Engineer: The target is glucokinase (glk) from Thermotoga maritima: MPKLKLIGVDLGGTTFSVGLVSEDGKILKKVTRDTLVENGKEDVIRRIAETILEVSDGEEAPYVGIGSPGSIDRENGIVRFSPNFPDWHNVPLTDELAKRTGKKVFLENDANAFVLGEKWFGAGRGHDHIVALTLGTGIGGGVVTHGYLLTGRDGIGAELGHVVVEPNGPMCNCGTRGCLEAVASATAIRRFLREGYKKYHSSLVYKLAGSPEKADAKHLFDAARQGDRFALMIRDRVVDALARAVAGYIHIFNPEIVIIGGGISRAGEILFGPLREKVVDYIMPSFVGTYEVVASPLVEDAGILGAASIIKERIGG

The starting nanobody is: EVQLVESGGGLVQPGGSLRLSCAASGFTFRWYDMYWVRQAPGKGLEWVSEISIDSGYTYYADSVKGRFTISRDNAKNTLYLQMNSLRPEDTAVYYCAREDYDESSGEYTFDYRGQGTLVTVSS

Computed backbone of the complex, before any changes:
Amino acid sequence: MPKLKLIGVDLGGTTFSVGLVSEDGKILKKVTRDTLVENGKEDVIRRIAETILEVSDGEEAPYVGIGSPGSIDRENGIVRFSPNFPDWHNVPLTDELAKRTGKKVFLENDANAFVLGEKWFGAGRGHDHIVALTLGTGIGGGVVTHGYLLTGRDGIGAELGHVVVEPNGPMCNCGTRGCLEAVASATAIRRFLREGYKKYHSSLVYKLAGSPEKADAKHLFDAARQGDRFALMIRDRVVDALARAVAGYIHIFNPEIVIIGGGISRAGEILFGPLREKVVDYIMPSFVGTYEVVASPLVEDAGILGAASIIKERIGG
Amino acid sequence: EVQLVESGGGLVQPGGSLRLSCAASGFTFRWYDMYWVRQAPGKGLEWVSEISIDSGYTYYADSVKGRFTISRDNAKNTLYLQMNSLRPEDTAVYYCAREDYDESSGEYTFDYRGQGTLVTVSS
């Protein structure tokens, strides 16, 4: 019998969303606002607090979970630094929101919140050993081992998107070459499609998109389903990168389940079929049959549900 | 480290043939379009030929069309250039190069190339 509702805040650089979530993971109300980072951190915090109060008006919802990009001090509820918020330096986000809302606020990194959302509300339910990736603009990752979130010594562990999968490969924004993010993210796919236009302009990808500037992962996978040669070349590169990374996670973490979310995961079997096959090529025989690779069931709601799940994780249940 | 090692050059008479090979290592060869470029004595680099990752697209400079054939074997990490009907003006050091993208210029580059193999076409 759910007596309390959960409040999840999905904080992004462009928009933030606040959701009222039942104890079993149903979103009862959702409000999305422009973040308006340019207005300054006090304005952002004030508007998040106002939205929390709007969403929870008339409800028993004393707790807030917030997923934020960047480097997090989770013990003290501080955002140390985020590339999405250039003027944010050691912002005491949970304290500031608690003052304005009267609620108890918990903070986690957005990628860690994603794996917690899968643990509590998604494909990770009933599993103590979970690897999760979100394939979006960048690649975020999170790990649950022995039922607990893996955070590392300094709270910055599980940067799964930055394992090197292509030696001397494409430049990554992190300053190295060949990271998974540099090959398999939505940003990477758009880059390959823009770079390829000069030589591959007859590809179905560009007909579907209408121009190379509009070409994205959806057009890639639609064209690949139709047998487009160029689309399949890029799809195969993405699959190989993911398979190499996933094989590494399997060897390191021995997970029960590998969950892949984000916009790219909506590609379905044109992505996941080849991926499952290719992973087998890169793992030791003792790991065959010990894991599953699945798409996240949370889709558009993953951010809010991930944020709400922070509450369940911190309160014990 | 990216390594490209060209071989197969030598002295040949006009009208003759040679096959150049390029052994690649230090990167994932099958994900890169590959190039042959050449440098004649006292001249700059000249683009000769290009092949896509799946060999589905091949391109040639006008000066070599119909005489040269580019190919690749992704299983062996090897690029080839078959050169037929050779002429004295084909005399050059031939390099294979990996296509790379320079984000700052928005253009392809050939910074990754080997030491080259000398082809001399002479009576």

Analyst: All structures and binding effects here are computed, not measured.

Engineer: What does Asp33Glu, in the binder's CDR1, do?

Analyst: It is predicted to be tolerated, and the starting design remains the running best. Asp33 forms a salt bridge with target Lys199 and a hydrogen bond with target Tyr200. Glutamate preserves both, and its longer side chain also rests against Tyr200, apparently to little benefit.

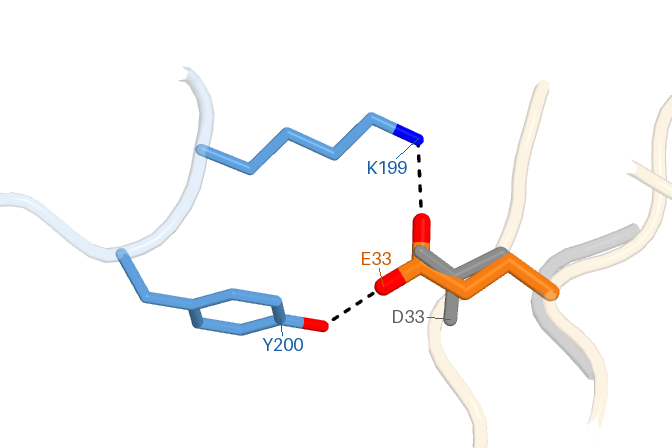
Asp33Glu, with the old side chain gray, the new one orange, and target Lys199 and Tyr200 blue. Only one of the repeated predictions is pictured each time, with dashes for its possible hydrogen bonds; the description keeps to bonds found in a majority of the models.

Engineer: How about Thr28His and Tyr32Val in CDR1, with Glu50Trp in CDR2?

Analyst: The modelled interface deteriorates sharply, so the mutant is dropped. Originally, Thr28 and Tyr32 graze the target loop around Glu166, while Glu50 pairs with target Lys199. Tryptophan cannot supply that charge, which may contribute, but the mutant cannot be placed reliably and no substitution can be blamed individually.

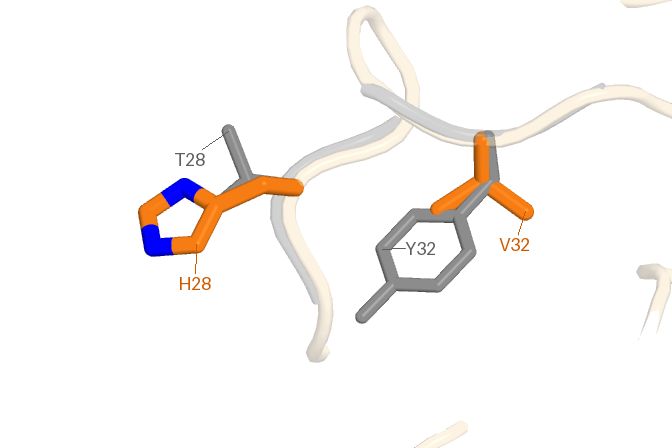
Tyr32Val and Thr28His, with the old binder laid onto the new pose.

Engineer: What happens with Tyr59Lys in CDR2?

Analyst: Predicted binding is stronger, and this becomes the running best. Tyr59 only brushes target Lys199, and the new lysine has no lasting target contact. The gains appear elsewhere: binder Trp31 makes a backbone hydrogen bond to target Arg237, binder Tyr32 hydrogen-bonds to target Glu166, and binder Asp33 settles against Lys199. The benefit may therefore be indirect.

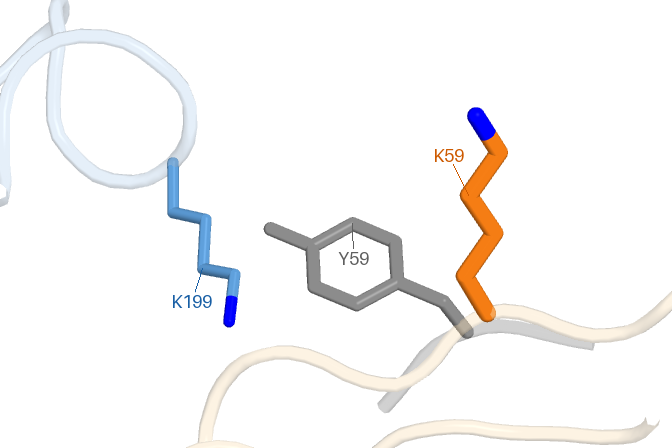
Tyr59Lys beside target Lys199.

Engineer: And Lys59Glu together with the framework substitution Ala61Pro?

Analyst: That mutant is predicted to bind more weakly and is set aside. Neither position steadily touches the target before or after, but the backbone hydrogen bond from binder Trp31 to target Arg237 disappears. The local contacts don't explain why.

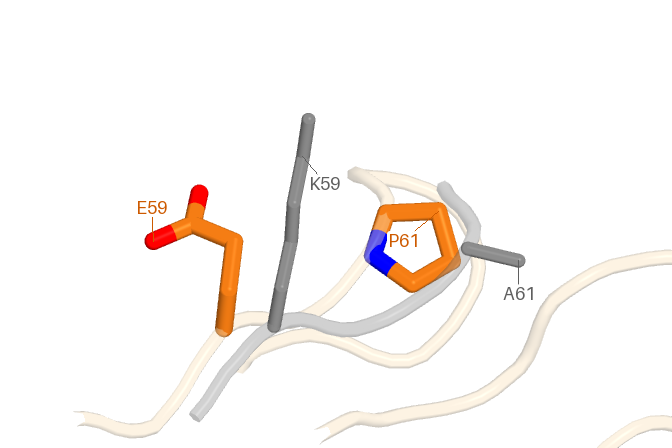
Lys59Glu and Ala61Pro on the binder.

Engineer: What about Trp31Thr, Asp33Arg and Tyr35Asp in CDR1, plus Glu50Tyr in CDR2?

Analyst: Together they are predicted to be severely damaging, and the running best stands. Beforehand, Trp31 lies against target Glu166, Asp236, Arg237 and Asp240. Asp33 and Glu50 form salt bridges with target Lys199, which Tyr35 skims. The mutant has no trustworthy bound position. Shrinking the tryptophan and replacing those acids, one with a positive charge, plausibly disrupts both patches, though the effects can't be separated.

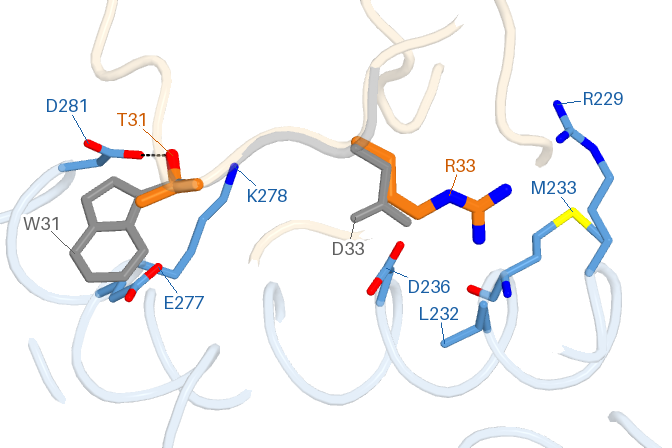
Trp31Thr and Asp33Arg, with the old binder laid onto the new pose, near target residues including Arg229, Met233, Asp236 and Lys278.

Engineer: How does a mutant with Thr28Ile in CDR1, Ile53Val in CDR2, framework Ala61Pro and Asp100Glu in CDR3 fare?

Analyst: The modelled interface improves slightly, and all four enter the running best. Ile28 sits against target Glu166 and Pro167, which threonine hardly reaches; a larger nonpolar side chain should suit the proline ring. Glu100 gains a salt bridge with target Arg177. Val53 retains isoleucine's contact with target Met233, and Pro61 stays off the target. No single substitution can take the credit.

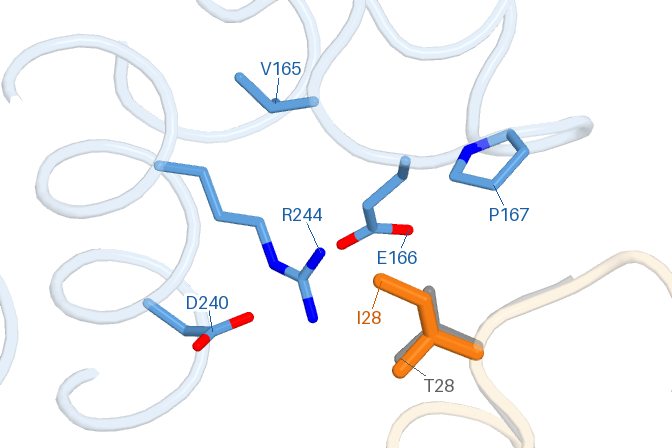
Thr28Ile with target Val165, Glu166, Pro167, Asp240 and Arg244.

Engineer: What does Ser104Glu in CDR3 do?

Analyst: Predicted binding is essentially unchanged, so serine stays. Neither side chain engages the target consistently, leaving the added charge without a partner. Binder Arg30 is no longer near the similarly charged target Lys278, but no net benefit follows.

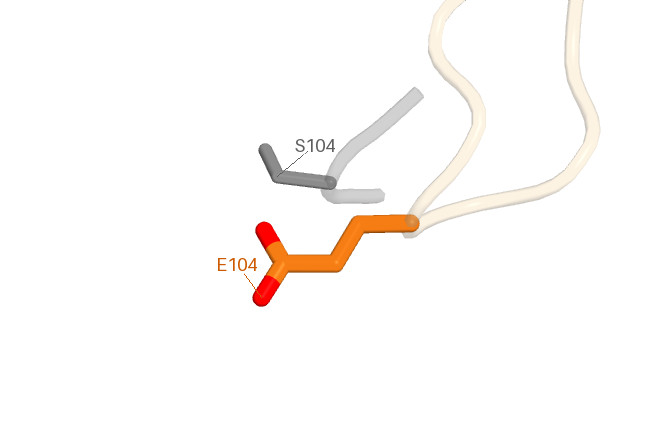
Ser104Glu, with the old binder superimposed on the new pose.

Engineer: And Val53Ile and Lys59Glu, with Tyr112His in CDR3?

Analyst: The combination is predicted to be tolerated but isn't carried forward. Isoleucine meets target Met233 as valine does, position 59 still lacks a steady partner, and His112 gives up tyrosine's faint touch on target Arg177. Binder Tyr108 gains contact with target Lys198, while target Lys199 loses its salt bridge to binder Glu50 and its packing with binder Tyr57. These shifts may offset each other.

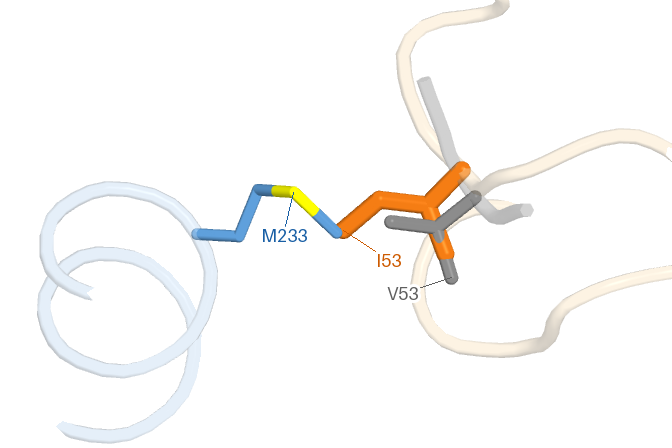
Val53Ile beside target Met233.

Engineer: Suppose Val53Leu accompanies Lys59Glu and Tyr112His instead?

Analyst: The modelled interface again holds level, and the running best is unchanged. Leucine also rests on target Met233, while Glu59 and His112 have no stable contacts. Binder Tyr108 picks up target Lys198, and binder Glu100 loses its bridge to target Arg177. This mutant differs from the previous one only at position 53, so leucine and isoleucine look interchangeable in this setting.

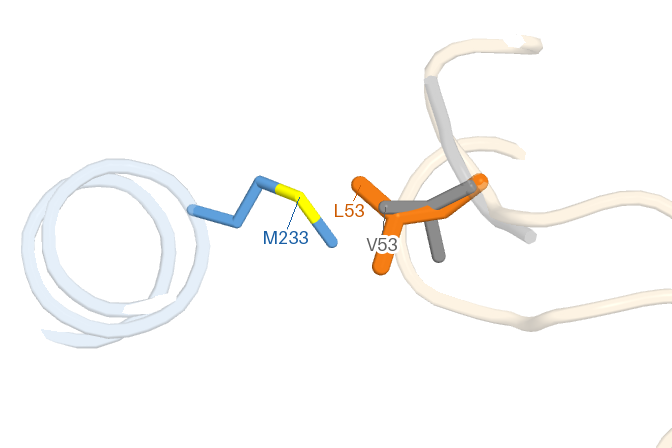
Val53Leu beside target Met233.

Engineer: What about Ser105Thr in CDR3?

Analyst: It is predicted to be neutral and isn't kept. Neither residue holds a contact with the target. Elsewhere, binder Asp54 and Tyr108 gain packing against target Arg229 and Lys198, respectively. Against that, binder Glu99 approaches the like-charged target Glu195, and binder Glu103 loses a salt bridge with target Arg194.

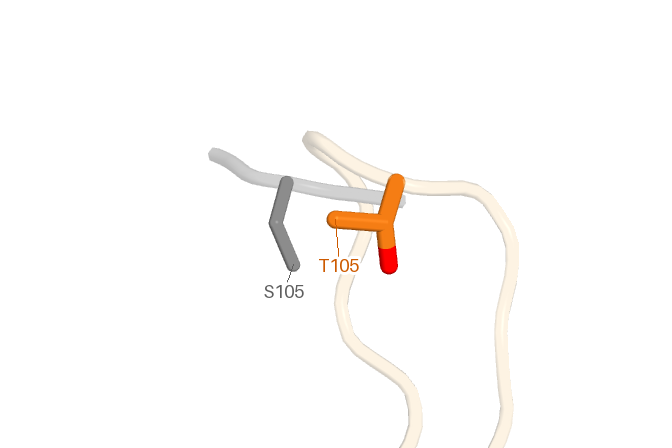
Ser105Thr on the binder.

Engineer: How do Val53Met and Glu100Asp fare together?

Analyst: This mutant is predicted to bind slightly more tightly and becomes the running best. Met53 keeps the contact with target Met233, and the restored Asp100 bridges to target Arg177, so that bridge doesn't require glutamate. Binder Asp54 gains packing and a backbone hydrogen bond with target Arg229, although binder Glu103 loses its bridge to target Arg194. Flexible methionine may help its neighbour settle, but neither substitution is isolated here.

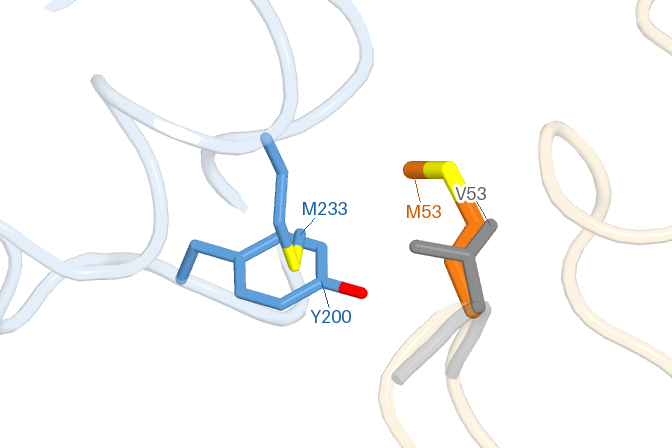
Val53Met with target Tyr200 and Met233.

Engineer: What comes of Trp31Ser in CDR1 with Gly56Trp in CDR2?

Analyst: Predicted binding is far weaker, and neither is retained. Trp31 normally covers target Asp236, Arg237 and Asp240, while Gly56 just grazes target Arg229. No dependable pose emerges for the mutant. Serine may leave too little packing surface, or tryptophan may crowd the space around glycine, or both.

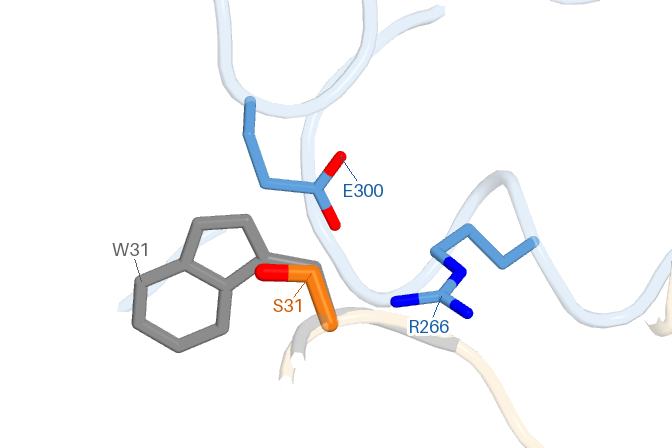
Trp31Ser, with the old binder laid onto the new pose, near target Arg266 and Glu300.

Engineer: And Met53His alone?

Analyst: The modelled interface deteriorates greatly, so methionine stays. Histidine still touches target Met233 and adds target Tyr200, and binder Tyr32 gains a hydrogen bond to target Glu166. However, binder Trp31 loses its backbone hydrogen bond to target Arg237, and binder Asp54 its packing on target Arg229. Since valine, isoleucine, leucine and methionine can all be accommodated, a polar ring probably suits this nonpolar spot poorly, despite the added contact.

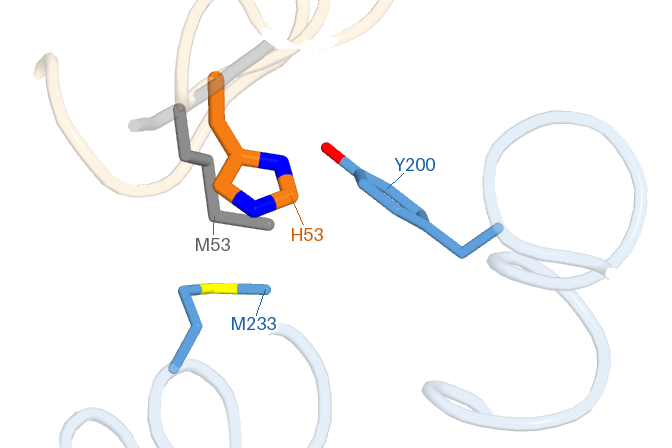
Met53His with target Tyr200 and Met233.

Engineer: What do Ile28Val, Met53Leu and Lys59Glu do together?

Analyst: They are predicted to be damaging, and the running best stands. The shorter Val28 keeps target Glu166 but loses Pro167. Leu53 still meets target Met233, and position 59 remains unpartnered. Binder Trp31 loses its backbone bond to target Arg237, and binder Asp33 its packing on target Lys199. Renewed contacts with target Arg194 and Lys198, and binder Arg30 moving clear of target Lys278, apparently don't compensate. Each substitution's share is unresolved.

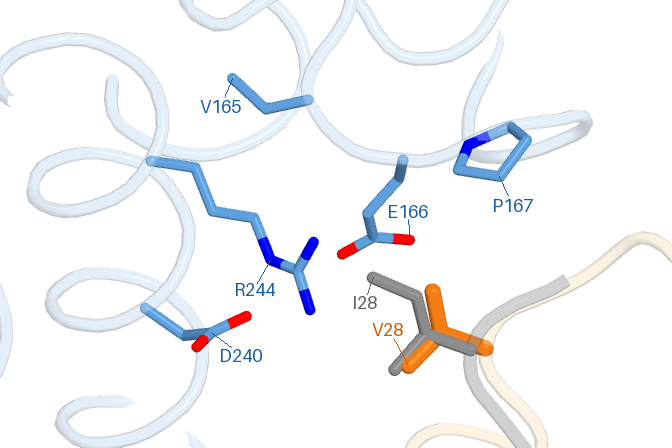
Ile28Val with target Val165, Glu166, Pro167, Asp240 and Arg244.

Engineer: Which design is best overall?

Analyst: The one carrying Thr28Ile, Ile53Met, Tyr59Lys and Ala61Pro relative to the start: EVQLVESGGGLVQPGGSLRLSCAASGFIFRWYDMYWVRQAPGKGLEWVSEISMDSGYTKYPDSVKGRFTISRDNAKNTLYLQMNSLRPEDTAVYYCAREDYDESSGEYTFDYRGQGTLVTVSS

It is predicted to bind far more tightly than the starting nanobody, with moderate confidence in the modelled interface.

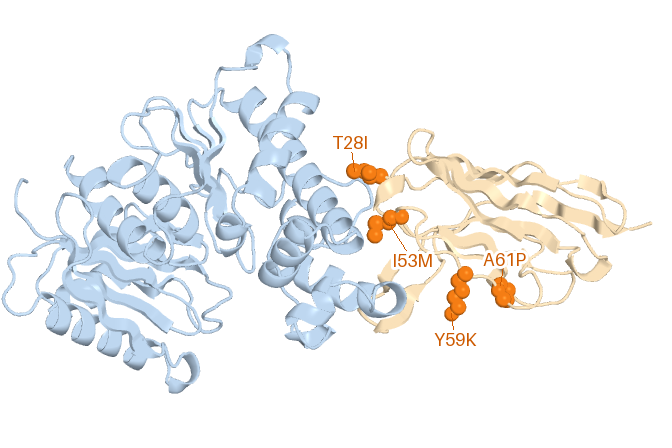
The final complex, with the target pale blue, the binder pale orange and side chains that differ from the start as orange spheres.

Engineer: What does this target want from a binder?

Analyst: The predictions favor acidic side chains facing its positive charges: binder Asp33, Glu50 and Glu99 around target Lys199, and binder Asp54, Asp100 and Glu103 opposite target Arg229, Arg177 and Arg191, respectively. Either acid serves at positions 33 and 100.

For packing, they favor binder Trp31 on the target helix bearing Arg237, binder Ile28 against target Pro167, and a nonpolar side chain such as methionine at binder position 53 against target Met233. The evidence at positions 28, 31 and 50 comes only from combined substitutions. Lysine is favored over tyrosine at binder position 59, without a direct contact to explain it.

They argue against histidine at 53, and against combinations that shrink Trp31 or remove the acids around target Lys199. Mutants carrying glutamate at 59 are neutral at best, and the substitutions at 104 and 105 bring no predicted gain.